# A Helical Minibinder Against an S4 Domain Protein

The starting design was a 69-residue minibinder that rested its second and third helices against an RNA-binding S4 domain protein from Bacteroidota. All structures here were modeled, and every effect on binding is a prediction rather than a measurement.

Target sequence: MSLRIDKYVWFVRLAKTRTLSTELVQKNRIKLNNNPVKPSKEVKIGDTISIIKNNATFSYKIKDLLDRRVGAKLVSDYLIDITDPLELEKFKTYQEAQSVYREYGTGRPSRKDRDNFDSFFEWLEDDDED

Starting design: QISFEEAKRLADELIREFNALPKVSKSDKLRFKFFVNQFEQYVEEGDHIDSEVALNFMRGRVELVKEQQ

Folding the sequences together gives this model.
């Protein structure tokens, strides 16, 4: 089976939309085996996908290929998180700094607060200039 | 799609199960905790889909560490 990297990333829910997945690959925010690639680059079992968010790099090894976007409960059947813990600490520190700005106790989060607390999968977009 | 209450129950079970595992590397503890934090943020955000994705990564880590025992 042949599968483009931008489809794979979308299928395993590392990006919320196919368009976002393609853009992240085009912007070199997603790399394959540590190399920048075109969105049409095909992936195989054993490949490593790297996703760069600000100063942190998240890494996933491909366990299996698929032909459709899978439900959330199936994602770990297709890839393994192999991110260096030092990169996780960089991301956690950044995320905690942002959450301090958002703890106003409004009783209900605003759209801006939701966007800033969007998980790892949403924060693959450039969300600003800190 | 599961409710946030059922998802929280499952997450608590996974956390208890993970904490009971012997011989867990520091790296695996950090990776697991990362997805626990993401799960909690998605639940607070009201995002059913991505909270379940995070939950599944938590489950996957538990199973991976069990295989390494």
């Amino acid at each position: 089976m042949s599968l483009r990297i931008d489809k794979y990333v979308w299928f395993v829910r590392l990006a919320k939309t196919r368009t976002l997945s393609t853009e992240l690959v085009q912007k070199n925010r997603i790399k394959l085996n540590n190399n920048p690639v075109k969105p049409s680059k095909e992936v195989k079992i054993g490949d490593t996908i790297s996703i760069i968010k600000n100063n942190a790099t998240f890494s996933y090894k491909i366990k299996d290929l698929l032909d459709r976007r899978v439900g959330a409960k199936l994602v770990s059947d297709y890839l393994i998180d192999i991110t260096d813990p030092l990169e996780l600490e960089k991301f956690k520190t950044y995320q905690e700094a942002q959450s301090v700005y958002r703890e106003y106790g409004t009783g209900r989060p605003s759209r801006k607060d939701r966007d800033n607390f969007d998980s790892f999968f949403e924060w693959l977009e450039d969300d600003d200039e800190d | 799609q599961i409710s946030f209450e059922e998802a929280k129950r499952l997450a608590d079970e996974l956390i208890r199960e993970f904490n009971a595992l012997p011989k867990v590397s520091k790296s695996d503890k950090l990776r697991f905790k990362f997805f626990v934090n993401q799960f909690e943020q998605y639940v607070e955000e009201g995002d059913h889909i991505d909270s379940e994705v995070a939950l599944n990564f938590m489950r996957g880590r538990v199973e991976l560490v069990k295989e390494q025992q």

On binder helix 2, Phe34 lay against the target's Phe58, Leu88 and Phe91, while Gln38 and Gln41 hydrogen-bonded to target Gln95. On helix 3, Phe57 met the target's Tyr60, Val75, Leu79 and Phe121, and Asn56 hydrogen-bonded to the target backbone at Lys73, Val75 and Ser76. Binder Asp50 formed a salt bridge with target Lys16.

Each design was made from, and compared with, the incumbent, meaning the best design up to that point.

## I49V + R61K

The I49V + R61K design scored below the starting design, which remained the incumbent. On binder helix 3, Ile49 had grazed target Arg13 and Ala72, and Arg61 had hydrogen-bonded to the backbone of target Asp81. The variant could not be placed reliably, so neither shortened side chain could be singled out as the cause.

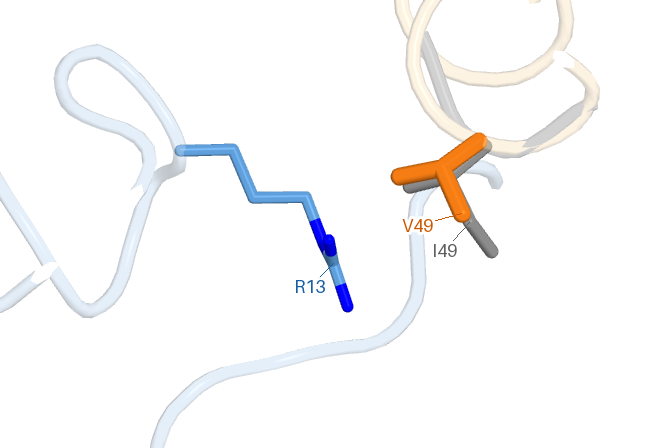
I49V laid onto the earlier pose, with the old side chain gray, the new one orange and target Arg13 blue. In every panel, a dashed line is a polar contact in that particular model; only those that persist from model to model count as bonds in the text.

## S27A + V53I

With S27A + V53I, the design was more likely to bind, by the model, and became the incumbent. On binder helix 2, Ala27 settled against target Pro85, which serine had only brushed. On helix 3, Ile53 kept target Ala72 and exchanged target Phe121 for Arg13. The pose shifted, and binder Arg31 left target Leu88. Both edits added nonpolar character, and either may have improved the fit.

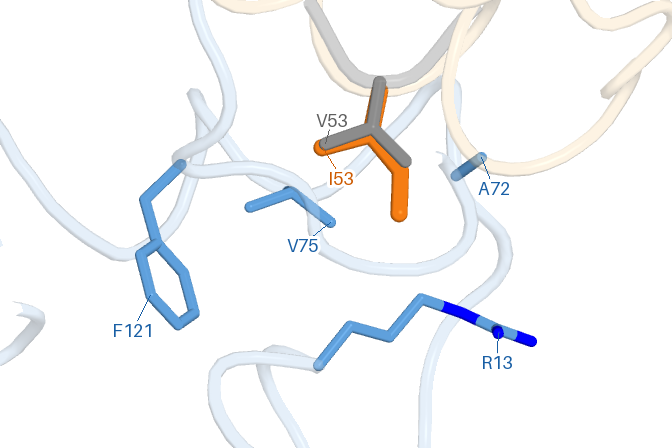
V53I beside target Arg13, Ala72, Val75 and Phe121.

## Q38M

Q38M scored far below the incumbent and was dropped. In the incumbent's pose, Gln38 on binder helix 2 hydrogen-bonded to the backbone of target Phe120. Methionine is similar in size but lacks the amide, which suggested that polar bonding mattered here, although no dependable pose was available to confirm it.

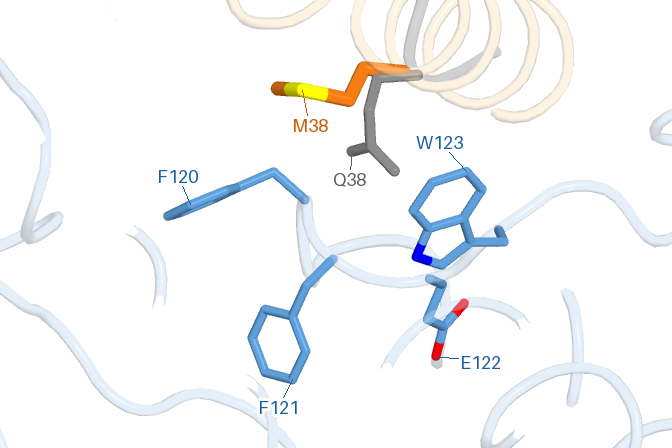
Q38M laid onto the earlier pose, near target Phe120, Phe121, Glu122 and Trp123.

## I49E

The design carrying I49E scored above the incumbent and replaced it. Where isoleucine on binder helix 3 had hardly engaged target Arg13, glutamate formed a salt bridge with it. The pose shifted, and binder Asp50 regained its bridge to target Lys16. An acid apparently suited this basic patch better than a hydrocarbon did.

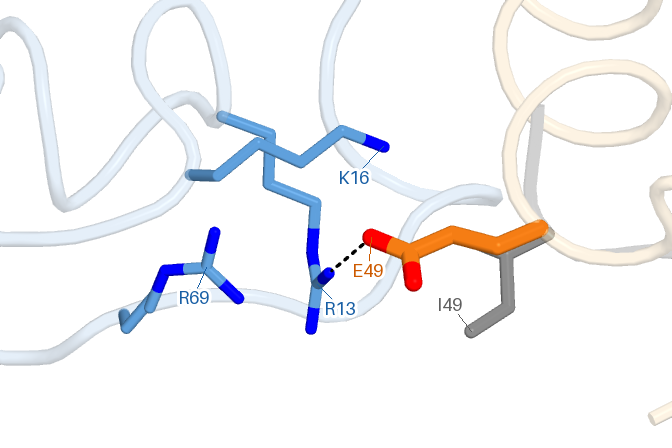
I49E with target Arg13, Lys16 and Arg69.

## N56S

N56S made the design far more likely to bind, by the model, and was carried forward. On binder helix 3, serine kept asparagine's hydrogen bonds to target Lys73, Val75 and Ser76, while binder Glu52 lost contact with target Ala72. These contacts did not explain so large a gain. Possibly the shorter side chain satisfied the same backbone groups with less strain.

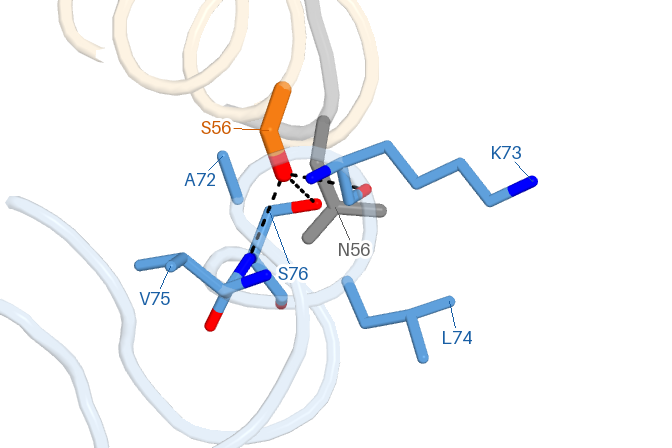
N56S against the target stretch from Ala72 to Ser76.

## R31N

R31N scored about level with the incumbent and was not kept. Arg31 on binder helix 2 had hydrogen-bonded to the target backbone at Ile82 and Thr83 and leaned on target Ile82 and Leu88. Asparagine bonded to target Asp81 instead. As the pose shifted, binder Ala27 left target Pro85 and binder Arg61 lost a salt bridge to target Asp81, losses the new bond may have offset.

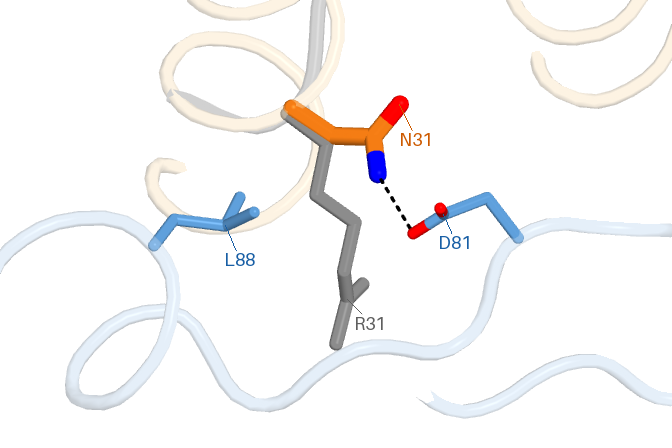
R31N near target Asp81 and Leu88, with the old binder laid onto the new pose.

## R31G + Y42W

Together, R31G + Y42W left the design far less likely to bind, by the model, and the incumbent stood. On binder helix 2, glycine removed the side chain that reached target Ile82 and Thr83. Tryptophan replaced a tyrosine that had bonded to the backbone of target Phe120 and touched target Phe121. No reliable pose emerged. Glycine may have loosened the helix, tryptophan may have crowded the interface, or both.

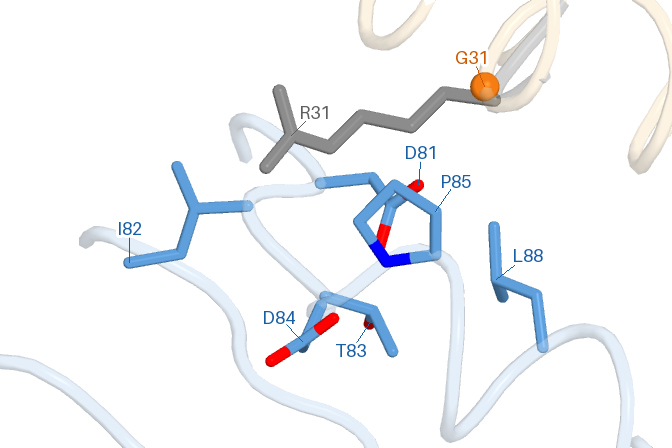
R31G laid onto the earlier pose, beside target Asp81 through Pro85 and Leu88.

## F35Q + N37E

The F35Q + N37E design scored above the incumbent and took its place. On binder helix 2, Asn37 had lacked a steady partner, whereas Glu37 formed a salt bridge with target Lys92 and lay against target Phe117. Gln35 largely gave up phenylalanine's contact with target Asp81.

The pose shifted, bringing binder Asn19 onto target Phe120, binder Lys29 onto target Leu124 and binder Phe34 onto target Lys92, while binder Arg61 lost its salt bridge. The new charge pair was a plausible source of the gain, but so was removing an aromatic ring from beside an acid.

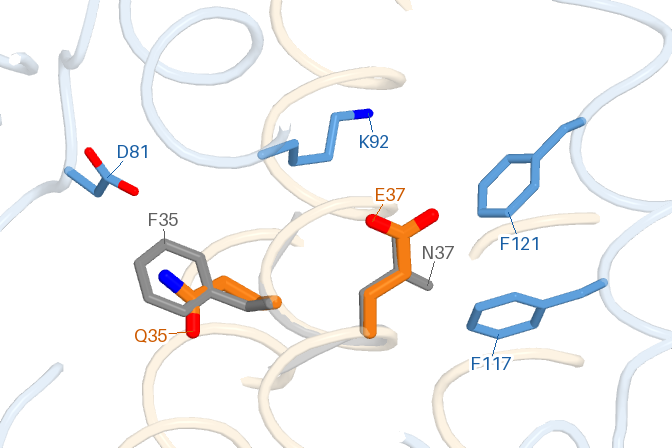
F35Q + N37E with target Asp81, Lys92, Phe117 and Phe121, the old binder laid onto the new pose.

## N19V + R31Y

N19V + R31Y scored much like the incumbent, which stayed. Val19 on binder helix 1 kept target Phe120 and added target Trp123. Binder Tyr31 traded arginine's backbone bonds for a hydrogen bond to target Asp81 and contact with that residue and target Leu88. Binder Leu30 slipped off target Pro85, and the gains and losses seemed to cancel.

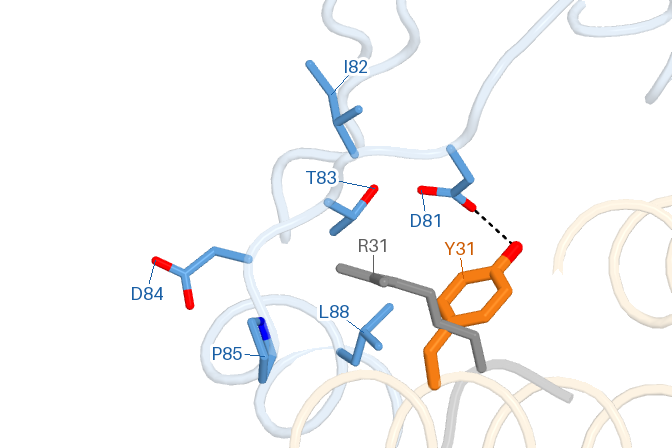
R31Y among target Asp81, Ile82, Thr83 and Leu88.

## Q35R + F57Y

After Q35R + F57Y, the design was about as likely to bind as before, by the model, and neither edit was retained. Binder Arg35 gained a hydrogen bond to target Tyr60 and a salt bridge with target Asp81, while binder Tyr57 kept phenylalanine's neighbors. Binder Asn19 lost target Phe120. The added polar bonds may only have repaid the cost of displacing water.

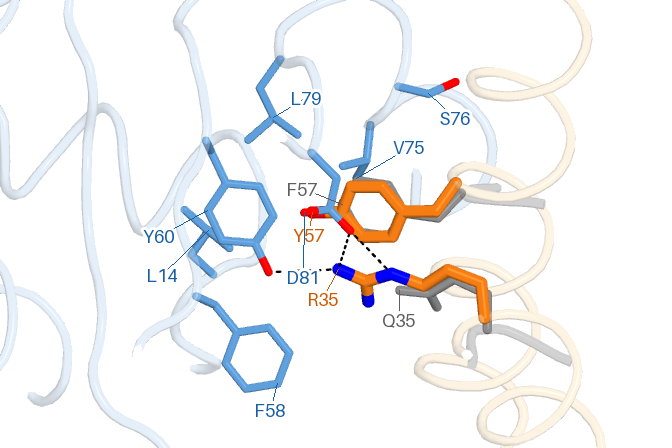
Q35R + F57Y facing target Tyr60, Val75, Leu79 and Asp81.

## R61A

R61A scored on a par with the incumbent and was set aside. Alanine on binder helix 3 gave up the hydrogen bond to the backbone of target Asp81. Binder Arg31 moved against that residue, and binder Glu40 left target Phe117. The bond appeared dispensable in this setting.

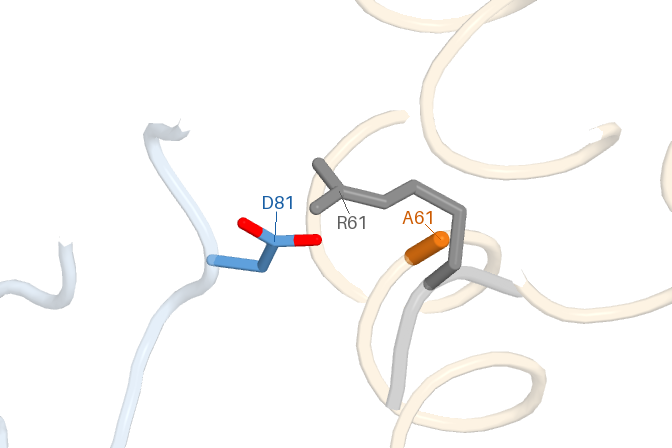
R61A next to target Asp81.

## V65L

The V65L design scored about the same as the incumbent and did not replace it. Neither side chain, late in binder helix 3, made steady contact with the target, which probably explained the indifference. Binder Glu40 again lost target Phe117.

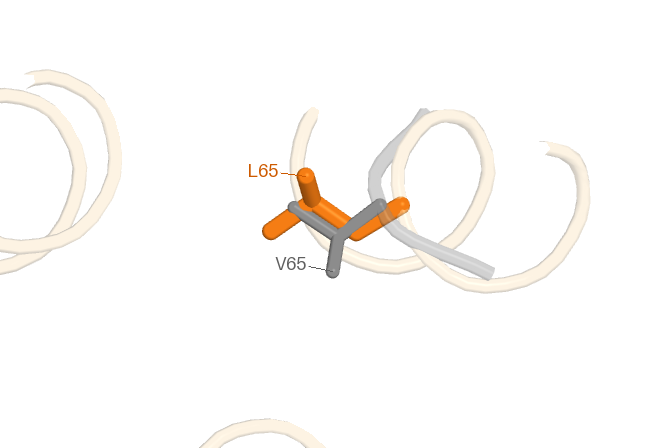
V65L, with no target residue close enough to draw.

## K33D

By the model, K33D was about as likely to bind as the incumbent, which held. Lys33 on binder helix 2 had touched target Phe121 but sat near the like charge of target Lys92. Aspartate found no steady partner, and in a shifted pose binder Asn19, Lys29 and Val36 lost their nonpolar contacts. Any relief from repulsion may have been spent on those losses.

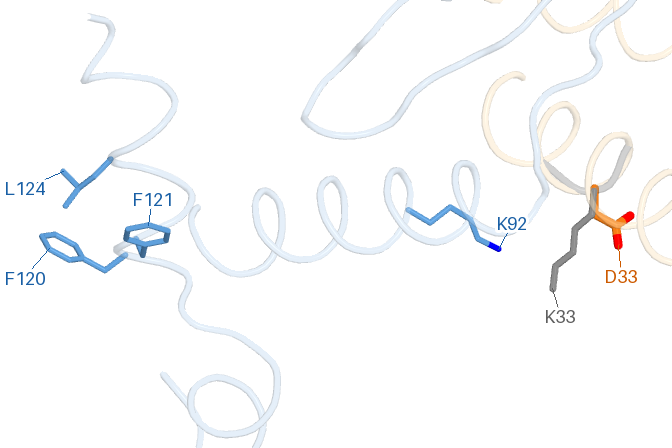
K33D near target Lys92, Phe120, Phe121 and Leu124.

## Q41S + R59Y

Q41S + R59Y scored roughly even with the incumbent and went no further. Binder Ser41 lost the hydrogen bond to target Gln95. On helix 3, binder Arg59 had bonded to target Lys73 and Ser76 and paired with target Asp77, whereas tyrosine merely skimmed Ser76. The contacts did not explain why these losses cost so little.

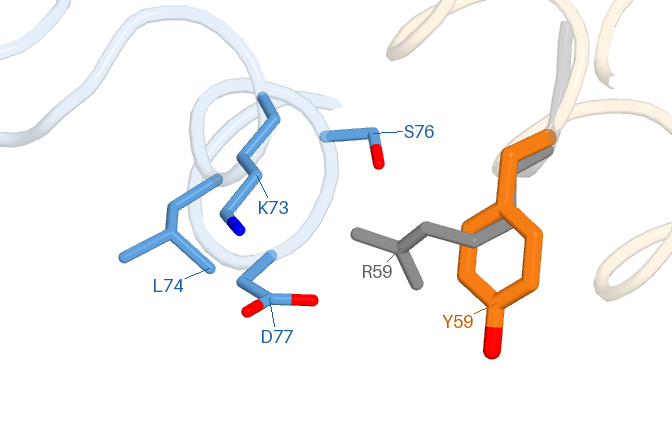
R59Y beside target Lys73, Leu74, Ser76 and Asp77.

## Q41E

Q41E left the design about equally likely to bind, by the model, and was not adopted. Glutamate on binder helix 2 preserved the bond to target Gln95 and added a salt bridge with target Arg114. Binder Arg31 gained target Leu88, but binder Asn19 and Lys29 lost their contacts, perhaps offsetting the additions.

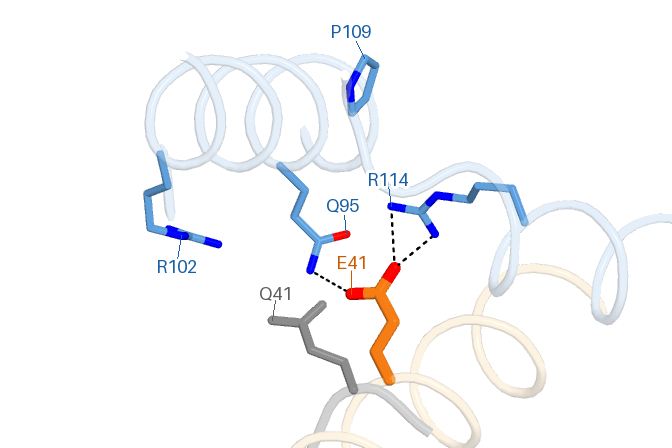
Q41E with target Gln95, Arg102, Pro109 and Arg114.

## K33Y + E40D

The pair K33Y + E40D scored close to the incumbent, which remained. On binder helix 2, Tyr33 lay against target Leu124 in place of target Phe121, and the shorter Asp40 no longer reached target Phe117. The pose shifted, and binder Asn19, Lys29 and Val36 disengaged. This part of the interface seemed to accept several arrangements.

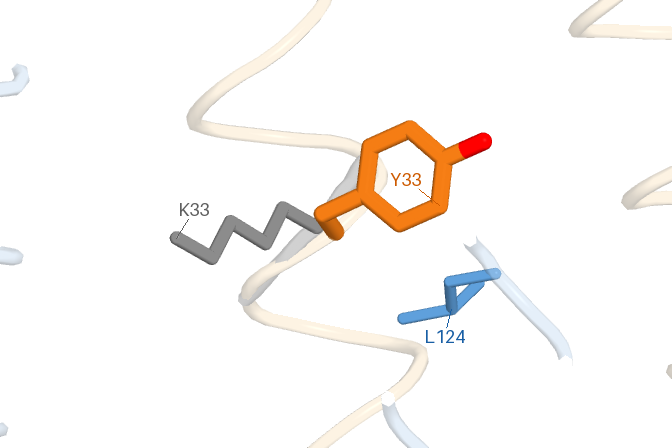
K33Y beside target Leu124, with the old binder laid onto the new pose.

## E37D

With E37D, the design scored about level and the incumbent was kept. Binder Asp37 lost both the salt bridge to target Lys92 and the contact with target Phe117. Binder Glu40 also left that ring, while binder Arg31 gained target Leu88. This result cautioned against crediting the earlier F35Q + N37E gain to the salt bridge alone.

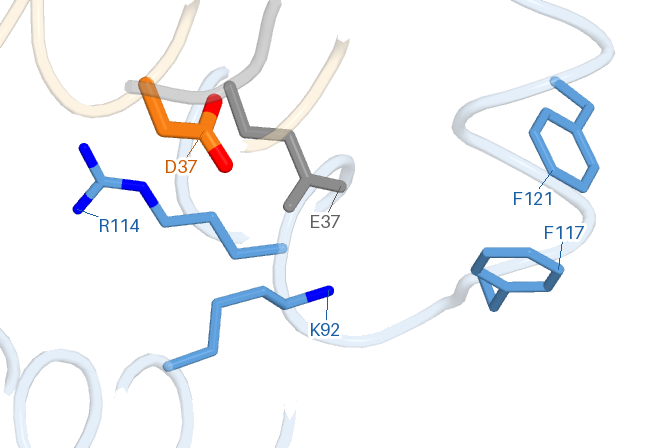
E37D near target Lys92, Arg114, Phe117 and Phe121.

## F34V + E49D

The F34V + E49D design was less likely to bind, by the model, and was discarded. Binder Val34 met the same target residues as phenylalanine, but with a smaller side chain. Binder Asp49 lost glutamate's salt bridges to target Arg13 and Arg69. In the shifted pose, binder Leu30 gained contacts while binder Asn19, Lys29 and Val36 lost theirs. Poorer filling, shorter reach or both could have been responsible.

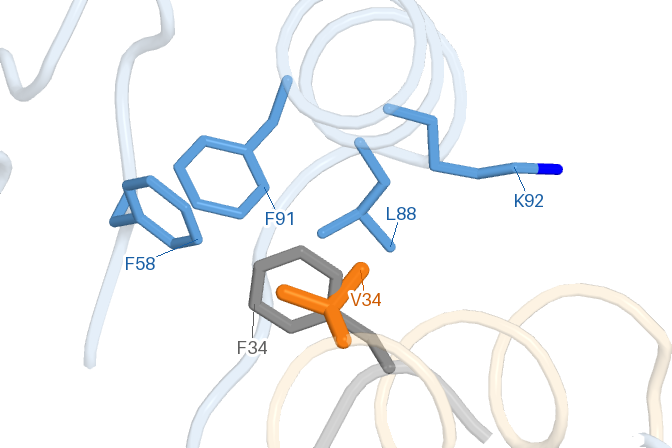
F34V among target Phe58, Leu88, Phe91 and Lys92.

## K8F

K8F scored neither clearly above nor below the incumbent and was left out. Neither lysine nor phenylalanine at this site on binder helix 1 held a steady target contact, so the new ring presumably had nothing to act on.

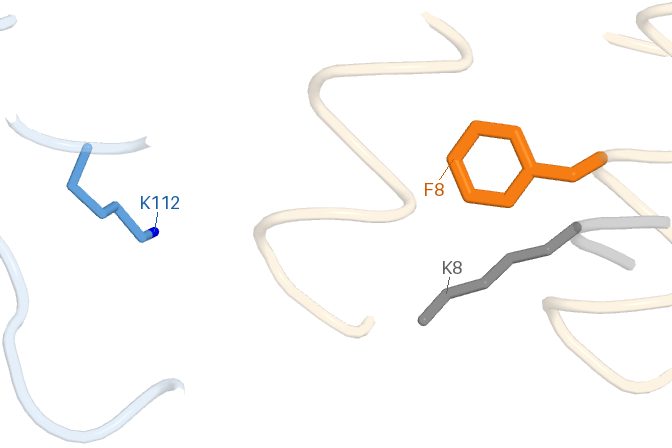
K8F with target Lys112.

## The best design: S27A + F35Q + N37E + I49E + V53I + N56S

The last incumbent was the best design overall. It scored far above the start, and its interface was predicted with confidence.

Final design: QISFEEAKRLADELIREFNALPKVSKADKLRFKFQVEQFEQYVEEGDHEDSEIALSFMRGRVELVKEQQ

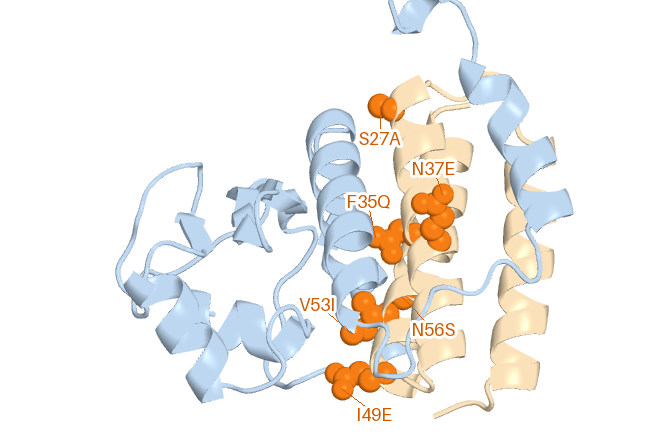
The final complex, with the target pale blue, the binder pale orange and the side chains that differ from the start as orange spheres.

## What this target wants from a binder

The predictions spoke most clearly on binder helix 3. They favored a small hydroxyl side chain, Ser56, against the target backbone at Lys73, Val75 and Ser76, and a long acid, Glu49, facing target Arg13 and Arg69. Nearby, binder Asp50 paired with target Lys16, and an aromatic ring at binder position 57 covered target Tyr60, Val75 and Leu79. Binder Ile53 and Ala27 were favored jointly.

On binder helix 2, the favored arrangement placed Phe34 against target Phe58, Leu88 and Phe91 and kept a hydrogen-bonding amide at position 38. Binder Gln35 and Glu37 were also favored as a pair, although aspartate served about equally at 37. Binder positions 31, 33, 41, 59 and 61 tolerated the loss or exchange of contacts, and extra salt bridges from 35 or 41 brought no evident advantage.

The models argued against methionine at binder position 38 and against the combinations R31G + Y42W, F34V + E49D and I49V + R61K, in which the responsible edit was not isolated.